# An antibody Fv on a DUF3783 domain: how mutations changed the modelled interface

## The starting interface

The target was a DUF3783 domain-containing protein from *Lachnotalea* sp. AF33-28. The binder was an antibody Fv, a heavy and a light variable domain. Every structure, contact and ranking below was computed by a model scoring predicted interfaces; none was measured.

Target sequence: MNMKVKKELILYYHPLEEAGARRAFAVFERLGIPAVLVNRQDITQQIGCLAGLPGFGKKPVPDELPEIREEVMVLSDIGGARLDDLLAALKEAQIPRIELKAVVTDTNKKWKFYQLYEELRKENFLMRTRRPQ

Starting design, heavy and light chains: VH: DVQLQESGPSLVKPSQTLSLTCSVTGDSVTSAWWSWIRKFPGNRLEYMGFVSNSGDTNYNPSLKSRISITRDTSKNQYYLDLNSVTTEDTATYYCANWFLSYWGQGTLVTVSA VL: DIVLTQSPATLSVTPGNSVSLSCRASQSIRFLLHWYQQKSHESPRLLIKYAELLESGIPSRFSGSGSGTDFTLSINSVETEDFGMYFCQQSYSWHETFGGGTKLEIK

Folding the sequences together gives this model.
């Protein structure tokens, strides 16, 4: 019998190099969750490539890169109580709320990191236009 | 607390396969990523590779043709196999979590005729 | 491969004095640099993670600094128990690497 074991992984992007990013990585480690620091040069790579998945090779980096202006946290196989634990640990460590979060799926693992960011930005913008207080 | 312990032969002949076991207690082998590291005479450390919690592996390119890291979830163990060893593979071998914050005690493996 | 170059190879110090150990990366590794101590007949012990974060249980006389390519481990007021090997290690790449080490010995 073959039992598939979940591969917990975080892809983390921050537009600026900050102590907060470093502290976020320490939180990920404390929870035992491996994390990949996504560099600006890597934002045009597929999610599957950044996550080290089979069948995803690194592609040439274009001369002009899209801009990502916000933190992005992409979660592989992390949900339910584990996600709640992660968010609570980040808050306890005084990491500012990371608004743009996504879970890796069979569909979006084929997307470029930047493309996922654009979808998250659209979704986040729609939530804000409802004017929550 | 997580504890790791290496076991296996202390002497292996050239051209044979070096096989080591890491026994994990205090955590499930399926809940973390696990590494093998070795220290050569002269204090040089070499990262050999890892197996993820899902069973995916990544190997040091210099060892890729000879190395295999596997696991047995029912025994809560993971393994190192290094094929076609030479005297240059004589080292102290460590198992560790991927973050390299928990290490086994290490086991010296001598490759000699 | 990302090469980590540690200097000096050997550092002789009188207990009570302060020292700094250098690790230089062959390319930027941002903050993904970690420091380990290894005493004779012991396993490596994590001291500093992510360049500057002190691991739980490590004395506060240890500190780390740097980012990019140049990193420093500092030991304020060296104690006799601090003598041994010190290694830097990077986790920026899936192909992780270690520095060649600095031996800290009594002067």
């Amino acid at each position: 019998m073959n039992m598939k074991v979940k591969k917990e992984l975080i892809l983390y992007y921050h537009p600026l190099e900050e102590a907060g990013a470093r502290r976020a990585f320490a939180v990920f480690e404390r929870l035992g969750i491996p994390a990949v620091l996504v560099n600006r040069q890597d934002i045009t790579q597929q999610i599957g490539c950044l996550a080290g998945l089979p069948g995803f090779g690194k592609k040439p980096v274009p001369d002009e890169l899209p801009e990502i202006r916000e933190e992005v946290m992409v979660l592989s196989d992390i949900g339910g109580a584990r996600l709640d634990d992660l968010l609570a640990a980040l808050k306890e460590a005084q990491i500012p709320r990371i608004e743009l979060k996504a879970v890796v799926t069979d569909t979006n693992k084929k997307w470029k990191f930047y493309q996922l960011y654009e979808e998250l930005r659209k979704e986040n913008f729609l939530m804000r236009t409802r004017r929550p207080q | 607390d997580v504890q790791l312990q290496e076991s296996g032969p202390s002497l292996v002949k050239p051209s044979q396969t070096l096989s080591l076991t890491c026994s994990v207690t205090g955590d499930s082998v399926t809940s973390a990523w696990w590494s093998w590291i070795r220290k050569f005479p002269g204090n040089r450390l070499e990262y050999m590779g890892f197996v993820s919690n899902s069973g995916d592996t990544n190997y040091n390119p210099s060892l890729k043709s000879r190395i295999s890291i596997t696991r047995d979830t029912s025994k809560n163990q993971y393994y190192l196999d290094l094929n076609s060893v030479t005297t240059e593979d004589t080292a102290t071998y460590y198992c560790a979590n991927w973050f390299l914050s928990y290490w086994g005690q290490g086991t010296l493996v001598t490759v000699s005729a | 491969d990302i090469v980590l170059t540690q200097s000096p190879a050997t550092l002789s110090v009188t207990p009570g004095n302060s020292v700094s150990l250098s690790c230089r990366a062959s390319q930027s590794i941002r903050f993904l640099l970690h420091w380990y101590q290894q005493k004779s007949h012991e396993s490596p012990r994590l001291l500093i993670k992510y360049a500057e974060l002190l691991e739980s249980g490590i004395p506060s006389r240890f500190s780390g600094s740097g980012s990019g390519t140049d990193f420093t481990l500092s030991i304020n007021s060296v104690e006799t128990e601090d003598f041994g090997m010190y290694f830097c290690q990077q986790s920026y790449s899936w192909h992780e690497t270690f520095g060649g080490g600095t031996k800290l010995e009594i002067k």

Binder residues are numbered sequentially along each chain. In the starting model, the light chain covered a target helix and the neighbouring strand. Light F31 and L32 met target F25 and L37, with F31 also reaching A21 and R22. Light Y50 and E52 sat over R22, where E52 formed a salt bridge, and the Y50 side chain hydrogen-bonded to E29. Light R30 and Y92 hydrogen-bonded to N39, and light W94 lay against L9 and V36. The heavy chain covered the target's loops: W33, W98 and F99 met P34, F99 also touched E29 and G32, and D56 formed a salt bridge with K7. Each round changed one or two residues of the best design so far, called the parent.

## The light-chain edge: positions 92 and 52

Round 1 tested the mutation light Y92H. It ranked about the same as the parent, which was kept. Y92, in CDR-L3, had hydrogen-bonded to target N39 and rested against it. H92 kept the hydrogen bond but not the broader contact. Nearby, light R30 gained contact with target E17, while light Y50 lost contact with R22. Histidine is also a polar ring, which may be why so little changed.

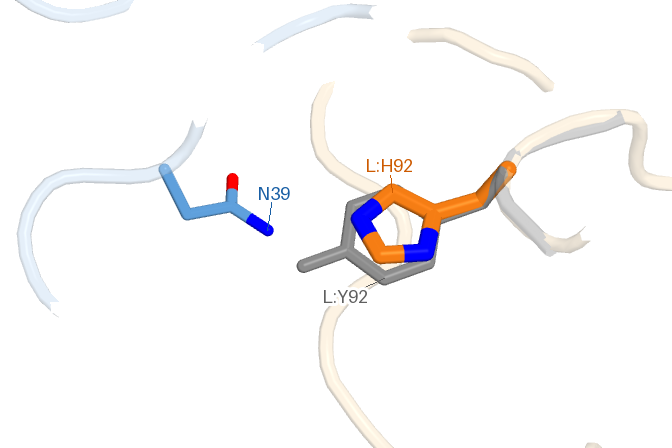
Light Y92H in close-up, with target residue N39 in blue, the old side chain in gray and the new one in orange. Here and below, any dashes link polar atoms that lie close in one sampled model; the description keeps to bonds found in a majority of the models.

In round 2 the mutation was light E52D, and the design ranked far worse, so the parent stayed. E52, in CDR-L2, had lain against target R22 and formed a salt bridge with it. With D52 the model could not place the binder with confidence, so no new contacts could be read. Aspartate carries the same charge on a shorter side chain, so the likely problem was reach.

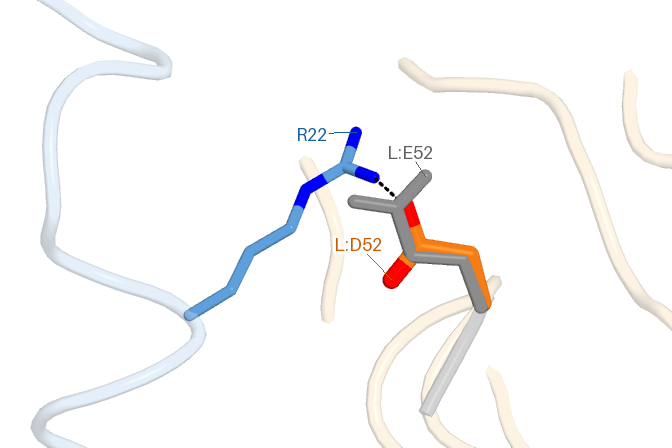
Light E52D in close-up, with target residue R22 drawn.

Round 3 returned to position 92 with the mutation light Y92S. This version ranked better than the parent and replaced it. S92 hardly touched target N39, so the gain came despite losing the tyrosine's hydrogen bond. Light R30 again reached E17, but it had done so with H92 too, so that contact does not explain the difference. A small side chain may simply have suited this edge better than a ring.

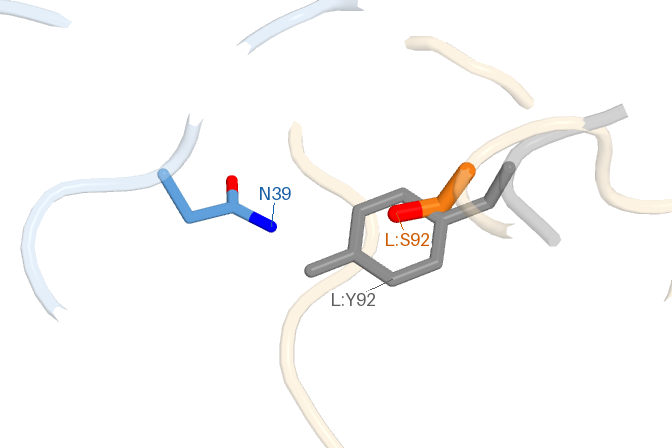
Light Y92S in close-up, with target residue N39 drawn.

## The light-chain core and the heavy-chain loops: positions 32, 52 and 99

Round 4 carried the mutation light L32G and ranked far worse; the parent was unchanged. L32, in CDR-L1, had pressed against target F25 and L37, two nonpolar residues. Glycine has no side chain to fill that space, and the model no longer gave a trustworthy placement. Loss of hydrophobic contact is the simplest explanation.

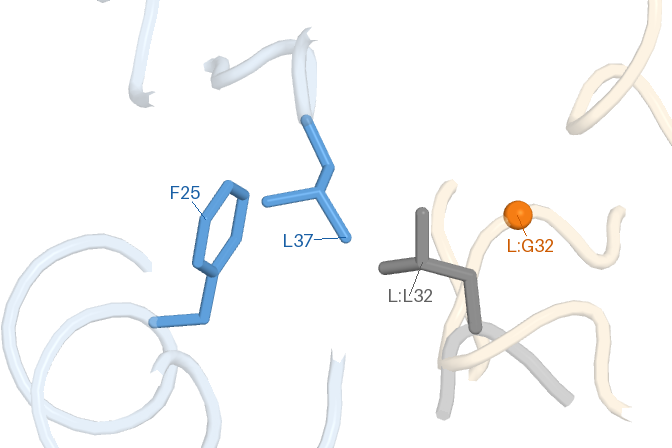
Light L32G in close-up, with target residues F25 and L37 drawn.

Round 5 combined two mutations, heavy S52W and heavy F99R. Together they ranked worse, and the parent was retained. In CDR-H2, S52 had only grazed target K7, whereas W52 lay against it. In CDR-H3, F99 had touched E29, G32 and P34; R99 kept only E29. Heavy W33 also lost its contact with K7. Replacing a nonpolar ring with a charged chain probably weakened the contact with P34, but this round could not divide the blame between the two mutations.

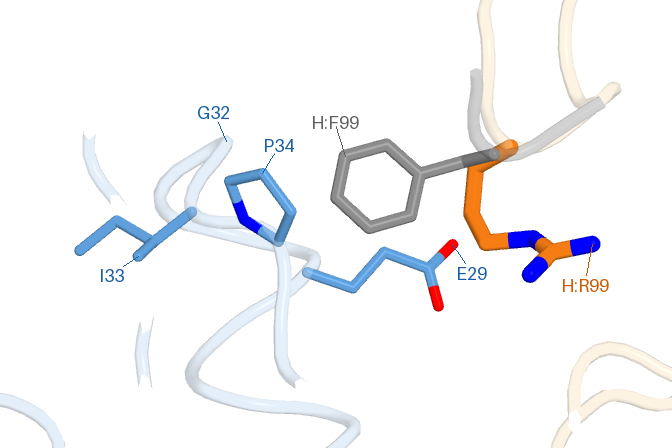
Heavy F99R in close-up, with target residues E29, G32, I33 and P34 drawn.

## The CDR-L1 loop: positions 31 and 30

In round 6 the mutation was light F31Q. The result ranked far lower than the parent, which stayed in place. F31 had been surrounded by target A21, R22, F25 and L37. With Q31 the model offered no reliable pose, so its contacts could not be compared. A polar amide was probably a poor replacement for an aromatic ring beside A21, F25 and L37.

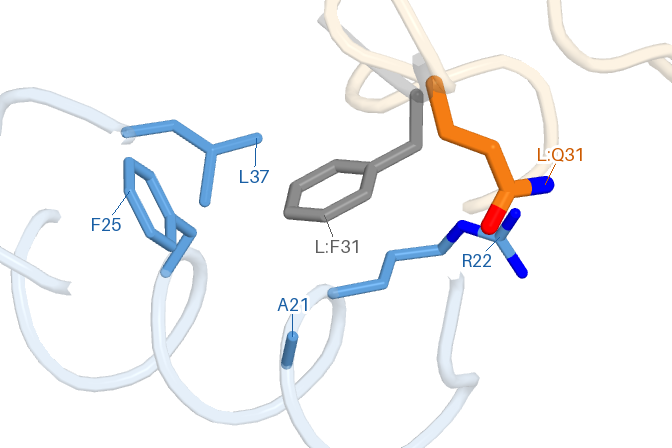
Light F31Q laid onto the earlier design's pose, with target residues A21, R22, F25 and L37 drawn.

Round 7 introduced light R30F. It, too, ranked far worse, leaving the parent as it was. R30 had touched target E17 and L37, and its side chain had hydrogen-bonded to the backbone of V38. F30 still touched E17 and L37 and added N39, but the hydrogen bond was gone. Contact was therefore not lacking; the loss of a positive charge beside acidic E17 may have mattered more.

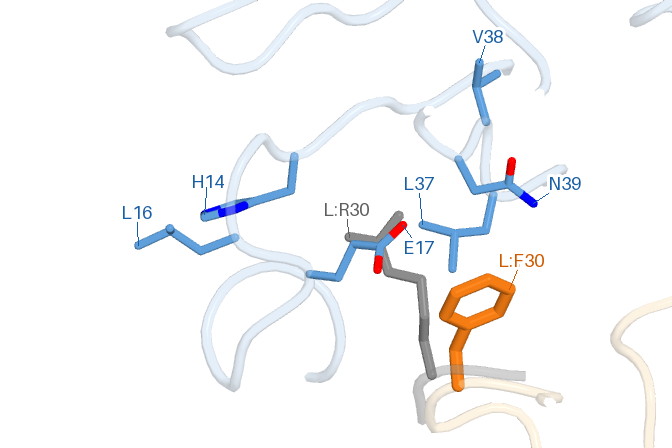
Light R30F in close-up, with target residues H14, L16, E17, L37, V38 and N39 drawn.

Round 8 tried light F31Y at the position already tested with glutamine. This mutation ranked far worse as well, and the parent carried on. Tyrosine keeps the aromatic ring and adds a hydroxyl group, yet the model again could not settle on a placement against A21, R22, F25 and L37. The shared feature of the two failed replacements was added polarity, which this largely nonpolar site may not have tolerated.

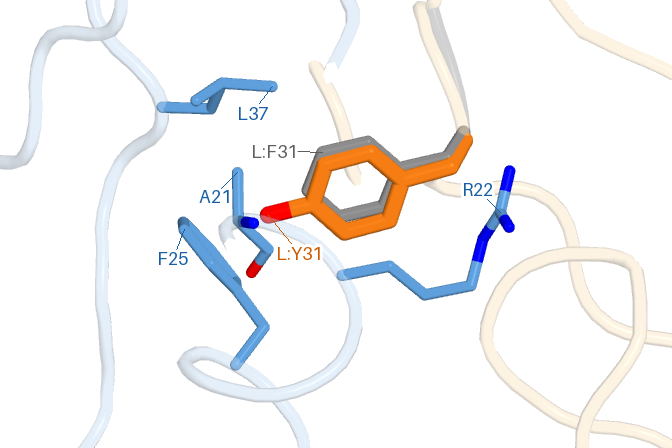
Light F31Y laid onto the earlier design's pose, with target residues A21, R22, F25 and L37 drawn.

## The CDR-H3 loop: positions 98 and 99

Round 9 made the mutation heavy W98Y. The new design ranked higher than the parent and took its place. W98 had lain against target P34, and Y98 did the same, so the listed contacts did not explain the improvement. Tyrosine is smaller but still aromatic, and may have met the proline with less crowding.

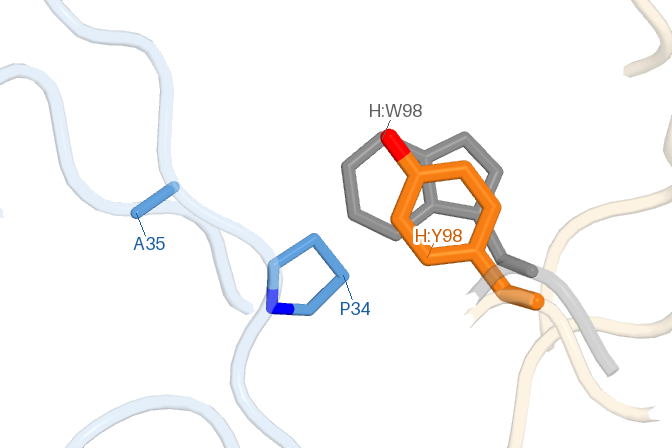
Heavy W98Y in close-up, with target residues P34 and A35 drawn.

Round 10 changed the neighbouring residue with heavy F99V. The outcome was a far worse rank, and the parent remained. F99 had bridged target E29, G32 and P34. Valine is nonpolar too, but smaller and without a ring, and the model lost confidence in the placement. Size or aromaticity, rather than nonpolar character alone, therefore seemed to matter here.

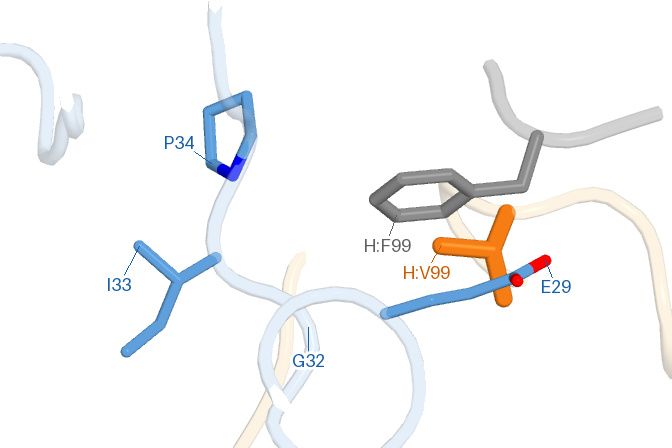
Heavy F99V in close-up, with target residues E29, G32, I33 and P34 drawn.

## Between CDR-H2 and the light chain: positions 52, 32 and 54

Round 11 tested heavy S52Y on its own. It ranked worse than the parent, which was kept. Both S52 and Y52 touched target K7. Heavy N53 gained V5 and light Y50 gained R22, but heavy W33 lost K7, as it had when tryptophan was placed at position 52. A large ring here may have taken over space near K7 that W33 had used.

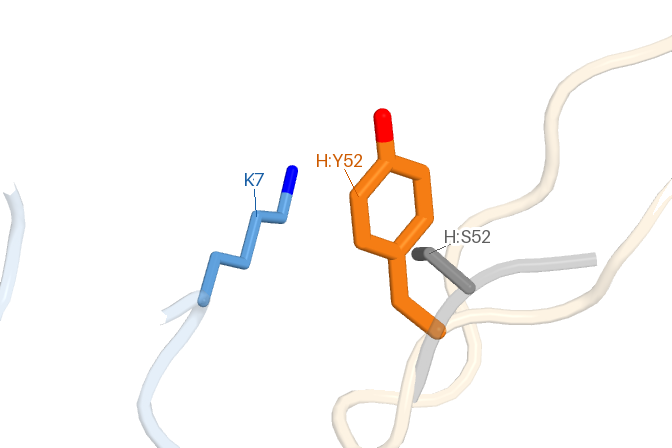
Heavy S52Y in close-up, with target residue K7 drawn.

Round 12 brought the mutation light L32M, which ranked level with the parent and did not replace it. M32 touched target F25 and L37, just as L32 had. Both side chains are nonpolar and similar in size, a plausible reason for the even result and a clear contrast with glycine.

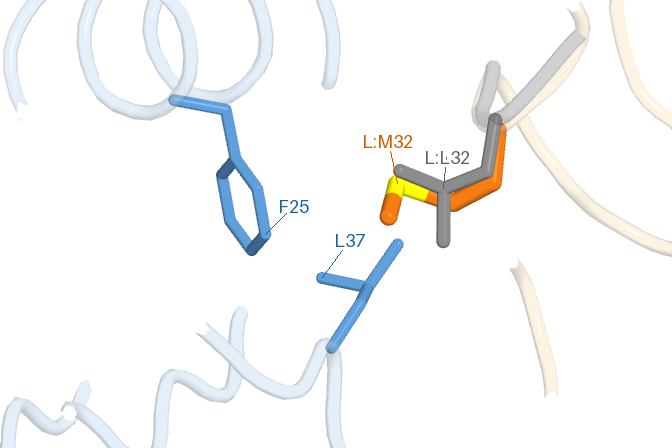
Light L32M in close-up, with target residues F25 and L37 drawn.

Round 13 moved to the tip of CDR-H2 with heavy S54G. No real change in rank followed, and the parent was held. S54 had touched target V5; G54 instead formed a hydrogen bond between its own backbone and that of K6. Heavy D56 gained V5 and light Y50 gained R22, while the heavy N53 side chain lost its hydrogen bond to the K6 backbone. These gains and losses may have roughly cancelled out.

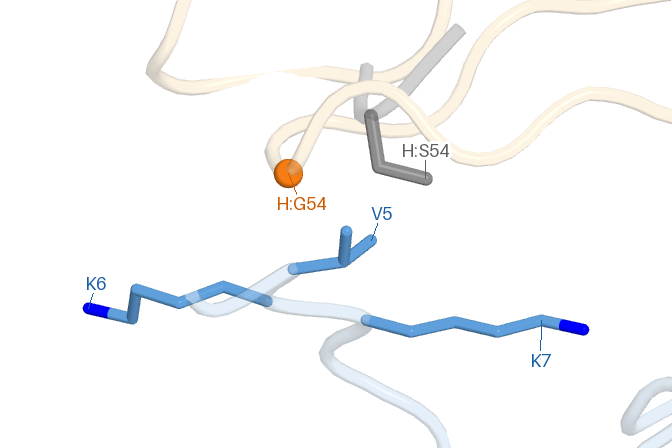
Heavy S54G in close-up, with target residues V5, K6 and K7 drawn.

## The polar contacts and the loop tips: positions 30, 50, 54 and 96

Round 14 paired two light-chain mutations, R30L and Y50F. The pair ranked worse, so the parent stood. R30 had touched target E17 and L37 and hydrogen-bonded to the L16 backbone; L30 kept only L37. F50 preserved the hydrogen bond from its own backbone to R22, but lost the side-chain hydrogen bond to E29. On the heavy chain, S54 gained a hydrogen bond to the K6 backbone, but N53 lost its own and D56 lost its salt bridge with K7. Removing polar groups from both positions probably hurt, though their separate shares remained unknown.

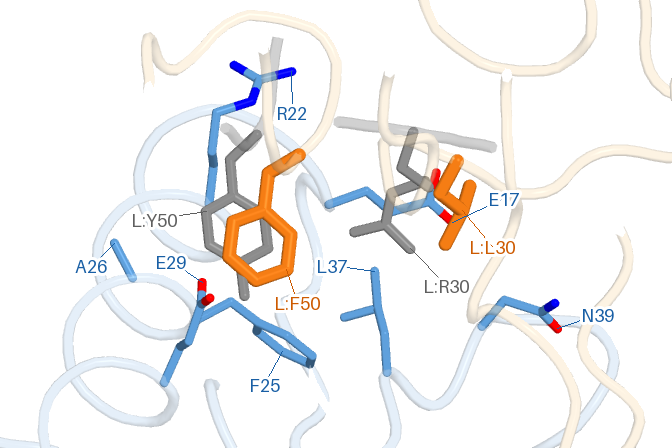
Light Y50F and R30L in close-up, with target residues E17, R22, F25, A26, E29, L37 and N39 drawn.

Round 15 joined heavy S54P to light E96K. The combination ranked better and became the new parent. S54 had touched target V5, whereas P54 lay against K7. Light position 96, in CDR-L3, had no steady target contact before or after. Heavy T30 gained V5, and light Y50 gained R22 and E29. Proline's rigidity may have helped the loop, but the two mutations were never separated, so neither can be credited.

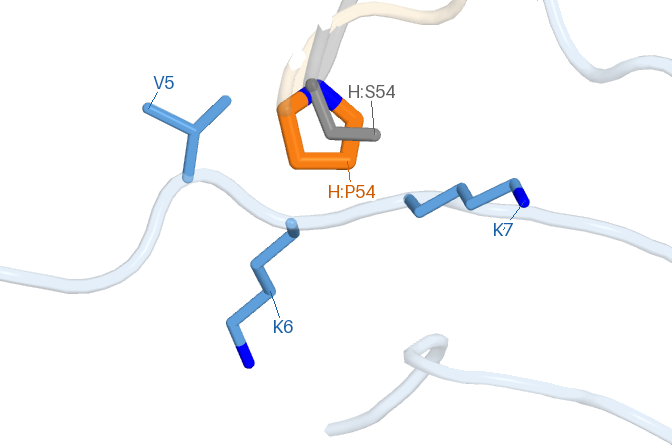
Heavy S54P in close-up, with target residues V5, K6 and K7 drawn.

## The best design and what this target wants

The design from round 15 was the overall best and ranked far better than the start. It carried light Y92S, heavy W98Y, heavy S54P and light E96K.

Best design, heavy and light chains: VH: DVQLQESGPSLVKPSQTLSLTCSVTGDSVTSAWWSWIRKFPGNRLEYMGFVSNPGDTNYNPSLKSRISITRDTSKNQYYLDLNSVTTEDTATYYCANYFLSYWGQGTLVTVSA VL: DIVLTQSPATLSVTPGNSVSLSCRASQSIRFLLHWYQQKSHESPRLLIKYAELLESGIPSRFSGSGSGTDFTLSINSVETEDFGMYFCQQSSSWHKTFGGGTKLEIK

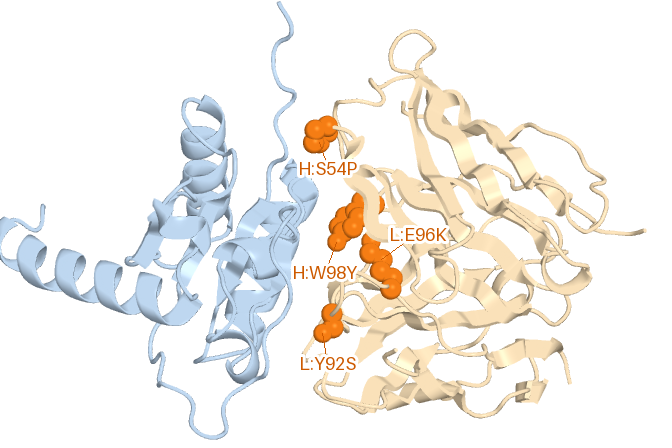
The whole final complex, with the target in pale blue, the binder in pale orange and the side chains that differ from the start shown as orange spheres.

The predictions favored a nonpolar light-chain core against target F25 and L37. Position 31 called for phenylalanine; glutamine and tyrosine both ranked far worse. Position 32 accepted leucine or methionine, but not glycine.

Around that core, charge and length mattered. Glutamate at light 52 suited target R22, and the shorter aspartate did not. Arginine was favored at light 30, where the final model showed a salt bridge with E18. Phenylalanine there ranked far worse; leucine was tested only alongside Y50F. Keeping tyrosine at light 50 was reasonable for its contacts with R22 and E29, but its hydroxyl was never tested alone. At light 92, small serine was preferred over tyrosine or histidine.

On the heavy chain, the predictions favored tyrosine over tryptophan at position 98, against P34. Phenylalanine was the best residue tried at 99: valine ranked far worse, and arginine ranked worse in a paired change. Position 52 was best left small, since tyrosine ranked worse alone and tryptophan did so in that same pair. At 54, glycine was neutral, while proline's benefit remained tied to light E96K. Heavy W33 and D56, both meeting K7, and light W94, against L9 and V36, were never mutated; their contacts alone argued for keeping them.